The starting design was an 88-residue helical minibinder, modelled against a largely helical surface of a bacterial antibiotic biosynthesis monooxygenase. All structures and effects on binding described here were computed, not measured.

Target sequence: MSKLGFLVRFEAKPEGAEAVGQLLRDAVELARAEEGTVSWYSFQESPTVFGVFDTFDDEEGRDAHLNGRIADAIREIAPTLLAAPPEIKRTTILAIK

Starting binder sequence: NAAEREYLILVFYVLMIARVLVARGKNLSPETKREILRAAEEAIARAGGSAERLRREKDRFIERARELIAGDPELRELLEELVRAINQ

In silico complex, binder last:
């Protein structure tokens, strides 16, 4: 049962927006392979603003995702593609349909 | 499994390098940008789903990328930074 999540916001530099979108599309296969990640959505709000919402059953799964290889890669490219560091919000999920 | 996950991570790193170089390569021709992306796709294809082979093909892709961006010092520095990050 998924009770926890991350809501992540990426604000891309104009020249980085296409790459951010492509990388978020690429990342779905990694998310599928992560056993601790229950659901994973990536989305685009505007030409330069993107997001990820993903869910986990417990704190251990969520913490492992935050410290994983994908998160490390994102931290490395943030200065090159993003206008600001990613905003990461921890959520508690109130209901799922 | 662990082997499948490692393969997918390596695929992601190869694509990440290529897309960053294209996004930041303001002085690269459109043809050079296409060749960087093609080289990344070829490396993944040649690996045939094997993490072991993709480690070798990743090194070949990086070498090809170095050649393609040789005339851009800023981009060369960026590539080496990305390579260091991946190899840690």
């Amino acid at each position: 049962m998924s009770k926890l999540g991350f809501l992540v916001r990426f604000e891309a530099k104009p020249e980085g927006a296409e790459a951010v979108g492509q990388l978020l599309r690429d990342a779905v296969e990694l998310a599928r392979a992560e056993e601790g990640t229950v659901s994973w959505y990536s989305f685009q709000e505007s030409p330069t603003v993107f997001g990820v919402f993903d869910t986990f059953d417990d704190e251990e799964g969520r913490d492992a995702h935050l410290n994983g290889r994908i998160a490390d890669a994102i931290r490395e490219i943030a200065p090159t593609l993003l206008a600001a560091p990613p905003e990461i919000k921890r959520t508690t999920i109130l209901a799922i349909k | 499994n662990a082997a499948e996950r490692e393969y997918l991570i390596l695929v992601f790193y190869v694509l990440m390098i290529a897309r960053v170089l294209v996004a930041r390569g303001k002085n690269l021709s459109p043809e050079t940008k296409r060749e960087i992306l093609r080289a990344a796709e070829e490396a993944i294809a040649r690996a045939g789903g094997s993490a072991e082979r993709l480690r070798r093909e990743k090194d070949r892709f990086i070498e090809r990328a170095r050649e393609l961006i040789a005339g851009d010092p800023e981009l060369r520095e960026l590539l080496e930074e990305l390579v260091r990050a991946i190899n840690q």

The binder's first helix supplied most of the interface. Its F12 lay against target L23, D26, A27 and L30, while its M16 and V20 continued a nonpolar stripe across target L23, A73, I77 and L81. Along the edges, binder R19 formed a salt bridge with target D26, binder Y13 hydrogen-bonded to target R69, and binder R24 reached target T80. The binder's fourth helix added a smaller patch at target E76 and T80.

## Variant 1: F12L

F12L scored far below the starting design and was dropped. The binder's phenylalanine had spread its ring over target L23, D26, A27 and L30, whereas the leucine variant could not be placed reliably on the target. Leucine is also hydrophobic, but it is smaller and lacks a flat face, so it probably covered this patch poorly.

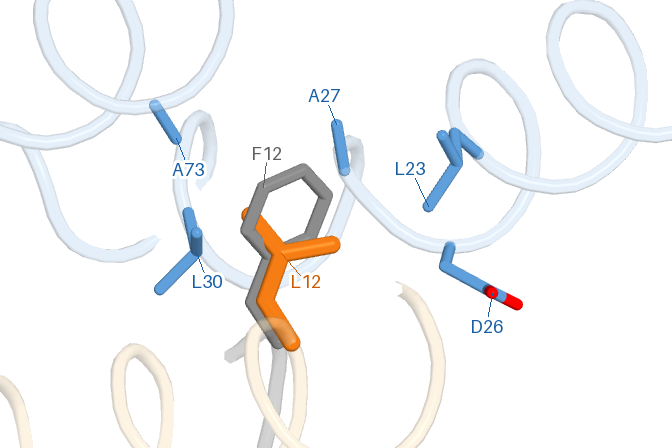
Binder substitution F12L, with the old side chain in gray, the new one in orange, and target L23, D26, A27, L30 and A73 in blue. Dashes in these pictures mark polar contacts in a single prediction; only those that persist from model to model count as bonds in the text.

## Variant 2: A23V

A23V was predicted to be strongly deleterious. This first-helix alanine had only grazed target E15, G16, A19 and L81, and valine gave no dependable model of the complex. A light contact need not mean spare room: two extra methyl groups may have kept the helices from approaching closely.

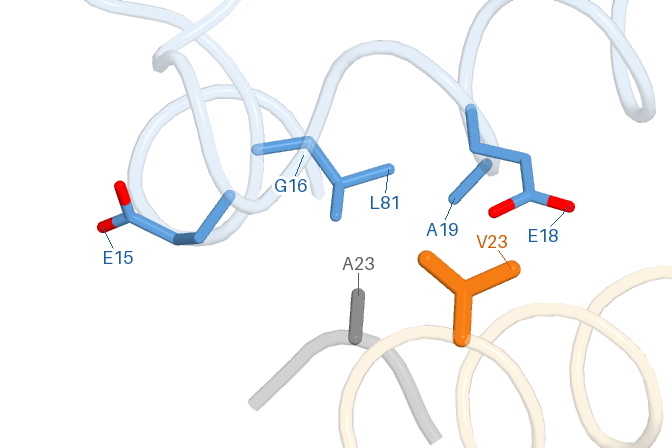
Binder substitution A23V beside target E15, G16, E18, A19 and L81.

## Variant 3: I9R

With I9R, the design was much less likely to bind, by the model. Isoleucine, on the first helix, had rested against target L30, while the arginine variant's placement was uncertain. A long, positive side chain plausibly suited neither that leucine nor the nearby positive charge of target R69.

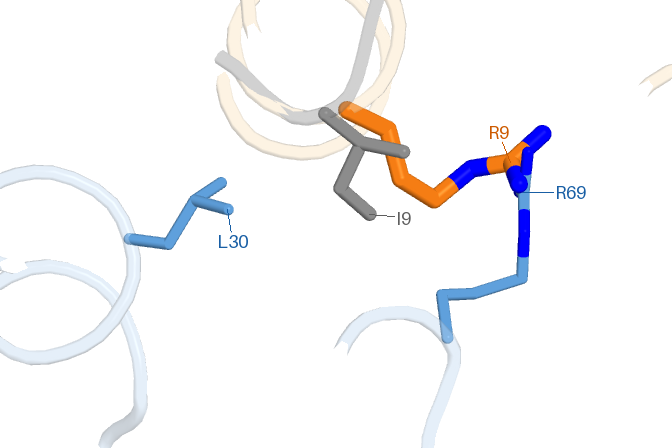
Binder substitution I9R, laid onto the earlier design's pose, with target L30 and R69.

## Variant 4: L15E

L15E sharply decreased predicted affinity. The first-helix leucine had lain against target D26, and no trustworthy arrangement emerged with glutamate. A likely cause was repulsion between the two carboxylates, close to the salt bridge that binder R19 made with the same aspartate.

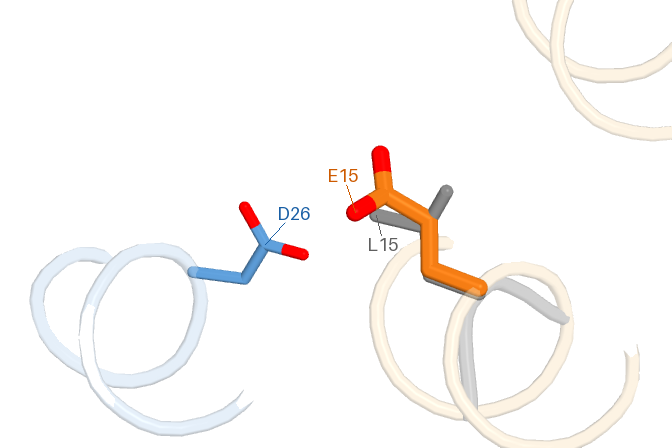
Binder substitution L15E next to target D26.

## Variant 5: I9T

I9T was predicted to boost binding, and this variant became the best design so far. Where isoleucine had contacted target L30, threonine leaned on target R69. Both side chains branch at the beta carbon, but threonine is shorter and more polar, and it may have fitted more easily between these target residues. This comparison alone could not separate size from polarity.

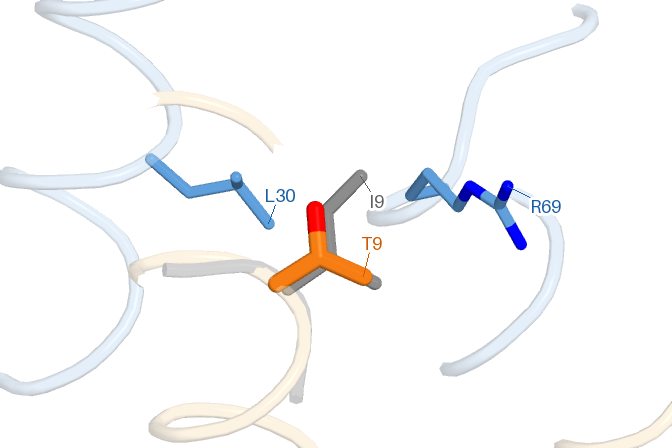
Binder substitution I9T with target L30 and R69.

## Variant 6: R5L

R5L, made on the design carrying I9T, was predicted to be neutral and was not kept. Near the start of the first helix, arginine had brushed target L30 and A33, while leucine settled against target R69. Such different side chains faring alike suggested a tolerant position at the rim.

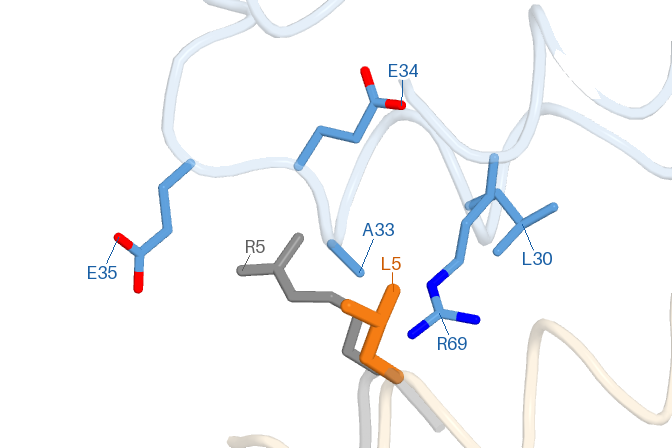
Binder substitution R5L among target L30, A33, E34, E35 and R69.

## Variant 7: R19Y

R19Y scored far below the best design so far. Arginine had laid its chain along target Q22 and L23 and paired its charge with target D26. The tyrosine variant had no convincing docked position. A neutral ring cannot form that salt bridge, and its rigid bulk may have been a further obstacle.

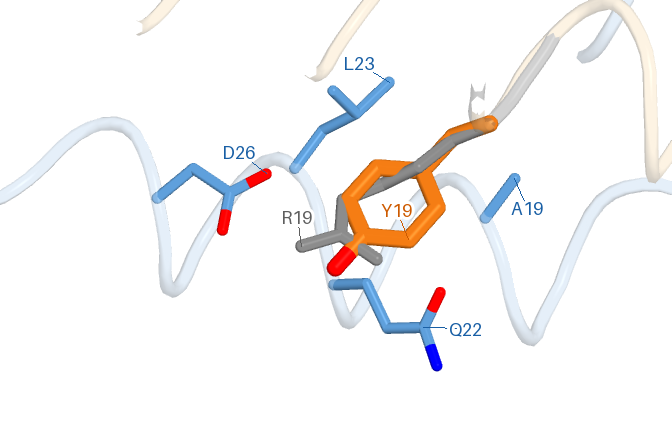
Binder substitution R19Y, superimposed on the earlier design's pose, with target A19, Q22, L23 and D26.

## Variant 8: R24Y

R24Y was predicted to diminish binding. In the best design so far, this arginine, late in the first helix, simply rested on target T80. Tyrosine contacted target E15, T80 and L81 and hydrogen-bonded to the T80 backbone, and binder E81 no longer sat near the like charge of target E76. These changes looked favorable, so the contacts did not explain the result.

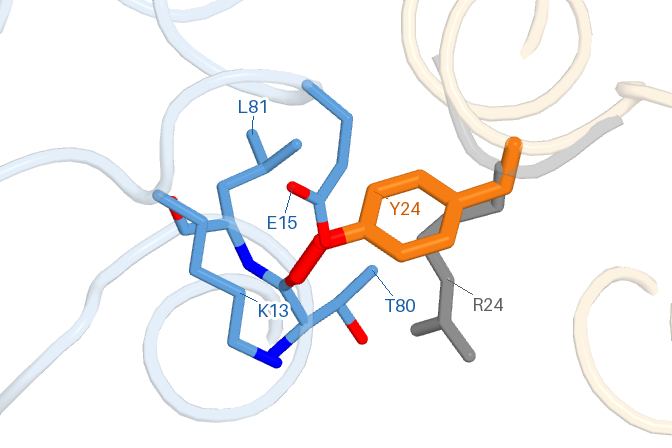
Binder substitution R24Y near target K13, E15, T80 and L81.

## Variant 9: R24A

R24A increased predicted affinity and was carried forward alongside I9T. Arginine had pressed against target T80, which alanine only skimmed. Taken with the tyrosine result, this suggested that a large side chain here cost more than its contacts returned. Alanine also favors helices and has no flexible chain to immobilize on binding.

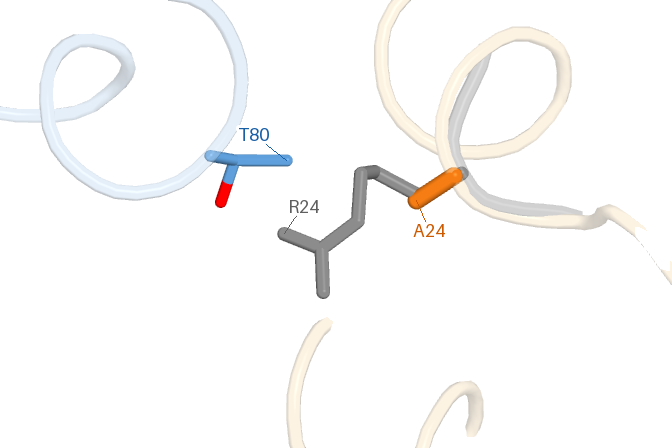
Binder substitution R24A beside target T80.

## Variant 10: L78H

L78H made the design less likely to bind, by the model. This fourth-helix leucine had only marginal contact with target T80, and histidine kept no consistent contact with the target. With so little interface lost, the cost may have come from placing a polar ring where leucine helped the binder's own helices fit together.

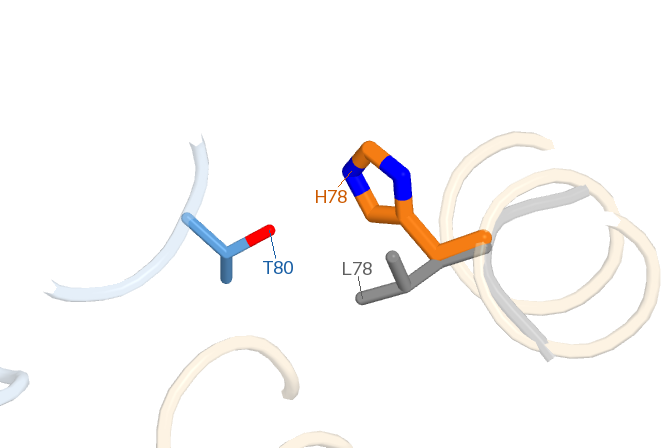
Binder substitution L78H with target T80.

## Variant 11: T9V

T9V scored about level with the best design so far, so threonine stayed. Valine retained the contact with target R69 and added target L30, while binder V20 gained contact with target L81. Valine has nearly the shape of threonine but no hydroxyl. The earlier gain over isoleucine therefore probably owed more to smaller size than to polarity, which also fitted the poor result with arginine.

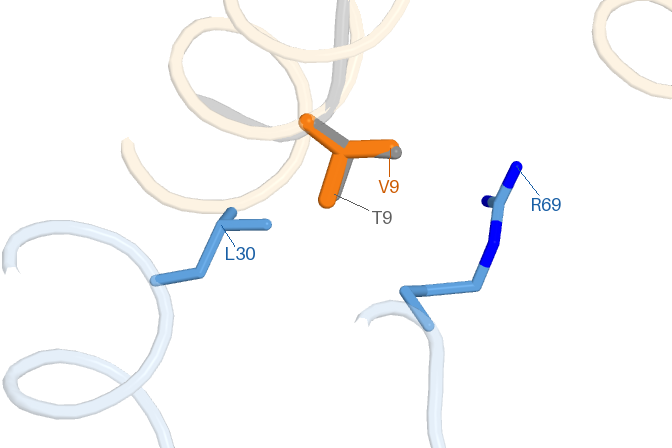
Binder substitution T9V near target L30 and R69.

## Variant 12: F12A

For F12A, predicted affinity decreased steeply. In the best design so far, the ring touched target L23, D26, A27, L30 and A73, bridging two helical stretches. Alanine left the binder without a credible placement, presumably because a lone methyl group left the center of the interface unfilled.

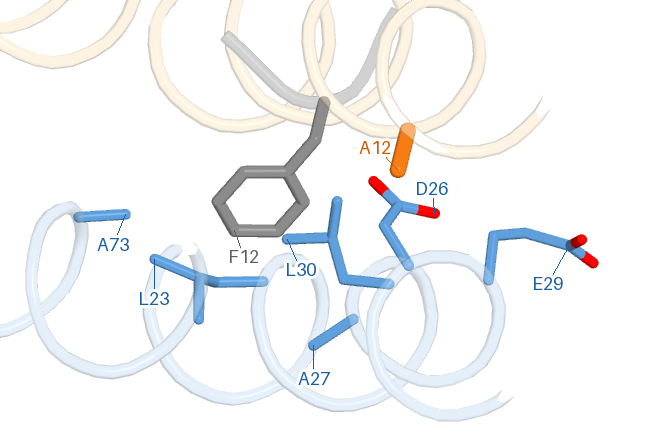
Binder substitution F12A facing target L23, D26, A27, E29, L30 and A73.

## Variant 13: F12I

F12I was predicted to diminish binding greatly. Isoleucine reached target D26 and L30 but lost the ring's contacts with target L23, A27 and A73. Its neighbors shifted too: binder L15 left target D26, binder R19 traded target L23 for A19, and binder V20 picked up target L81. Together with leucine and alanine, this suggested that the site needed the breadth of the ring as well as its hydrophobicity.

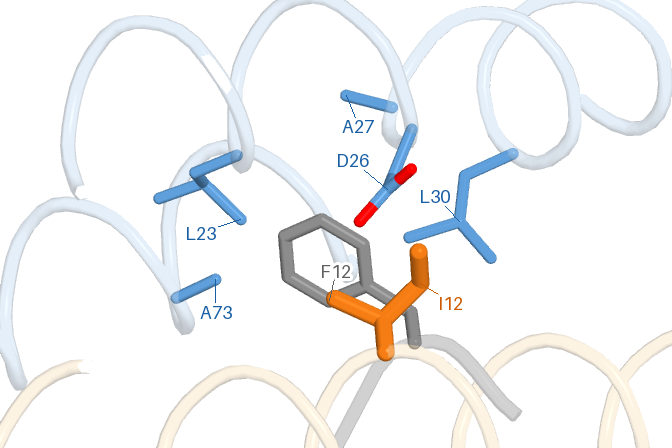
Binder substitution F12I against target L23, D26, A27, L30 and A73.

## Variant 14: L15R

L15R scored above the best design so far and was kept, joining I9T and R24A. Leucine had sat against target D26, whereas arginine touched it only lightly. Elsewhere, binder R5 gained contact with target A33 and binder E81 with target E76, while binder L8 lost target E29.

No salt bridge appeared for the new arginine, but charges attract without close contact. The opposite outcomes of glutamate and arginine were consistent with a preference for positive charge near target D26.

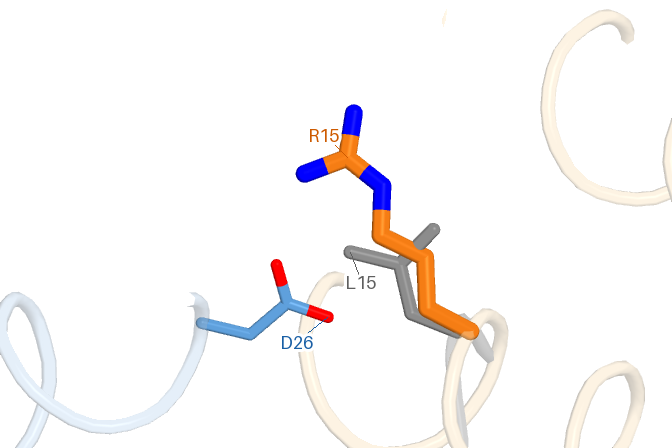
Binder substitution L15R next to target D26.

## Variant 15: L78H

L78H, now made on the design that included L15R, was again predicted to be deleterious. Both leucine and histidine just grazed target T80, and binder E81 lost its packing against target E76. A similar cost in two backgrounds supported a structural role for this leucine, although the target contacts could not establish one.

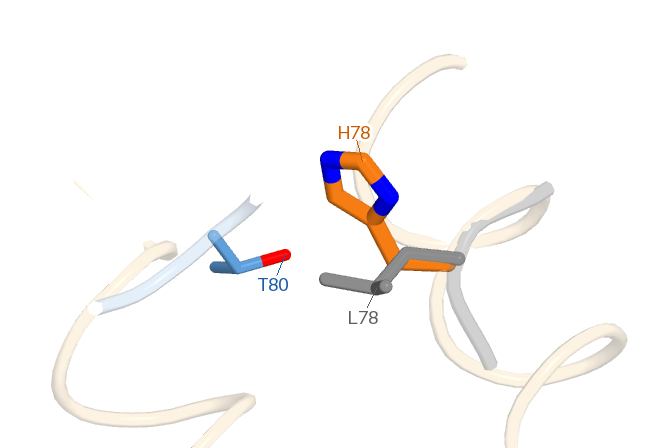
Binder substitution L78H beside target T80.

## Variant 16: M16Y

With M16Y, predicted affinity decreased. Tyrosine kept methionine's contacts with target L23, A73 and I77 and added a hydrogen bond to the A73 backbone. On the first helix, binder L8, T9 and V20 gained target E29, L30 and L81, respectively, but on the fourth, binder E81 and A85 stopped packing against target E76. The stiff ring may have tilted the binder, where flexible methionine had conformed to the surface.

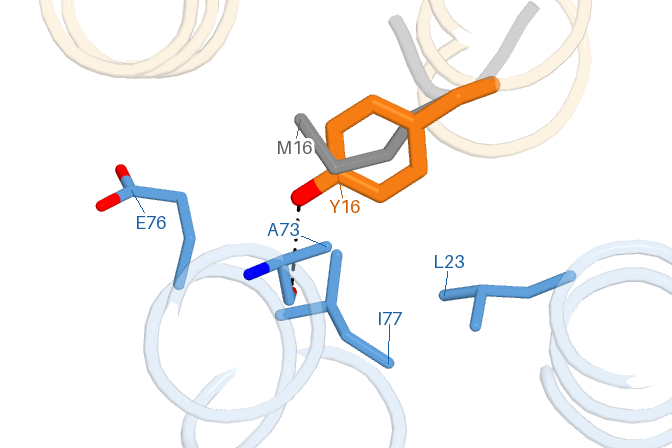
Binder substitution M16Y among target L23, A73, E76 and I77.

## Variant 17: R19S

R19S scored below the best design so far. Serine touched only target A19, giving up arginine's contacts with target Q22 and L23 and its salt bridge to D26. Both a small and a large neutral replacement had now fared worse, suggesting that this position relied on arginine's combination of reach and charge.

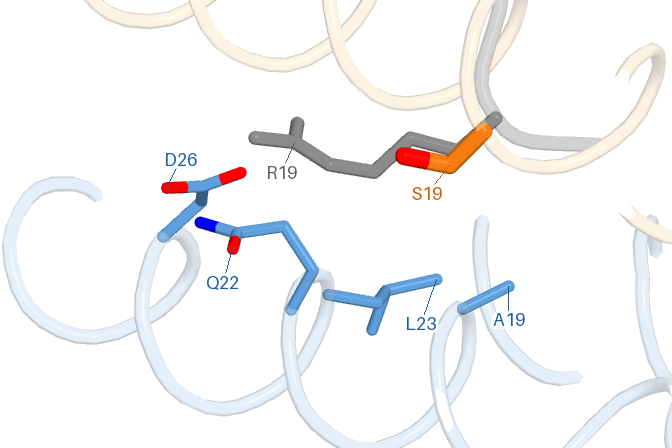
Binder substitution R19S with target A19, Q22, L23 and D26.

## Variant 18: Y13V

The Y13V variant was less likely to bind, by the model. Although this first-helix tyrosine had hydrogen-bonded to target R69 in the starting design, by now it only skirted target R69, D72 and A73. Valine made no lasting target contact, and binder E81 and L82 lost their packing against target E76. The cost may have been indirect, perhaps through valine's weaker tendency to form a helix or the loss of the ring's bulk.

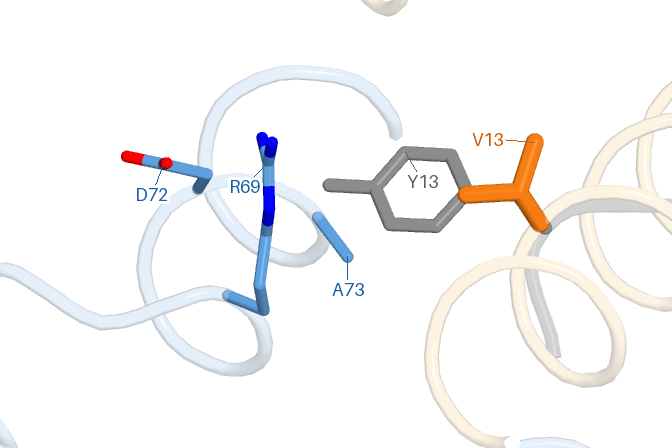
Binder substitution Y13V near target R69, D72 and A73.

## Variant 19: Y13H

Y13H left predicted affinity essentially unchanged and was not adopted. Histidine lacked even tyrosine's light contacts with target R69, D72 and A73, and binder T9 lost contact with R69. Since neither histidine nor valine held on to the target, their different outcomes hinted that a ring here helped maintain the binder's own shape.

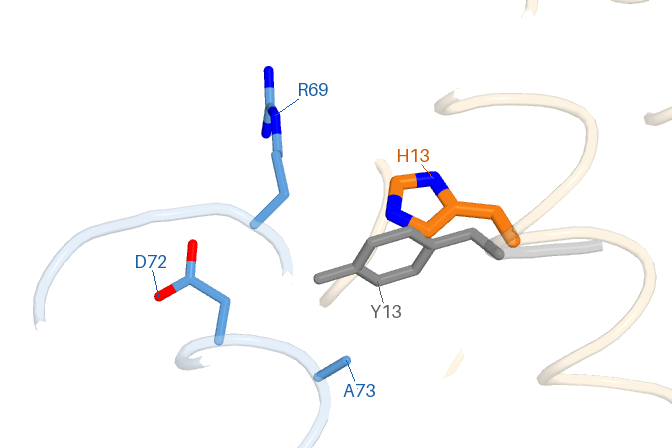
Binder substitution Y13H beside target R69, D72 and A73.

## The best design overall

The best design carried I9T+R24A+L15R. It scored far above the starting design, and its interface was predicted with confidence.

Final binder sequence: NAAEREYLTLVFYVRMIARVLVAAGKNLSPETKREILRAAEEAIARAGGSAERLRREKDRFIERARELIAGDPELRELLEELVRAINQ

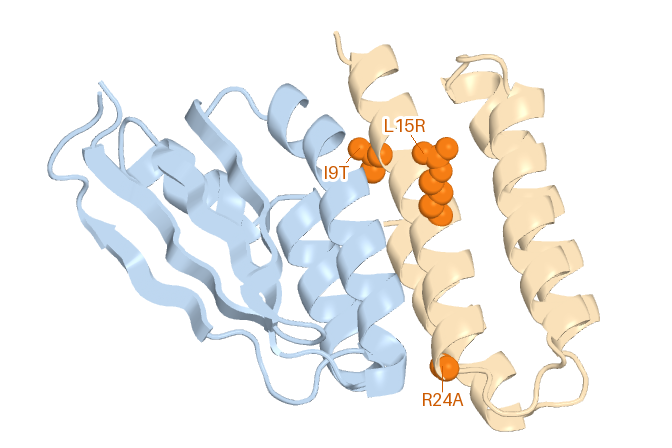
The whole final complex, with the target in pale blue, the binder in pale orange, and the side chains changed by I9T+R24A+L15R as orange spheres.

## What this target wanted from a binder

The predictions favored a nonpolar stripe on the binder's first helix: the broad ring of F12 across target L23, D26, A27, L30 and A73, flexible M16 against target L23, A73 and I77, and V20 on target I77. Beside it, they favored positive charge around target D26, with binder R19 forming the salt bridge and binder R15 nearby. On the fourth helix, binder E81, L82 and A85 formed a secondary patch against target E76.

At the binder's margins, the predictions preferred small side chains: threonine or valine at position 9, and alanine at 23 and 24. They also favored keeping leucine at 78 and tyrosine or histidine at 13, despite little direct contact, while position 5 accepted arginine or leucine.

The binder changes to avoid, by the model, were smaller aliphatic residues at 12, negative charge at 15, tyrosine at 16, loss of arginine at 19, and bulkier side chains at 9, 23 or 24. Extra contacts alone were a poor guide, since tyrosine at either 16 or 24 added a hydrogen bond and still decreased predicted affinity.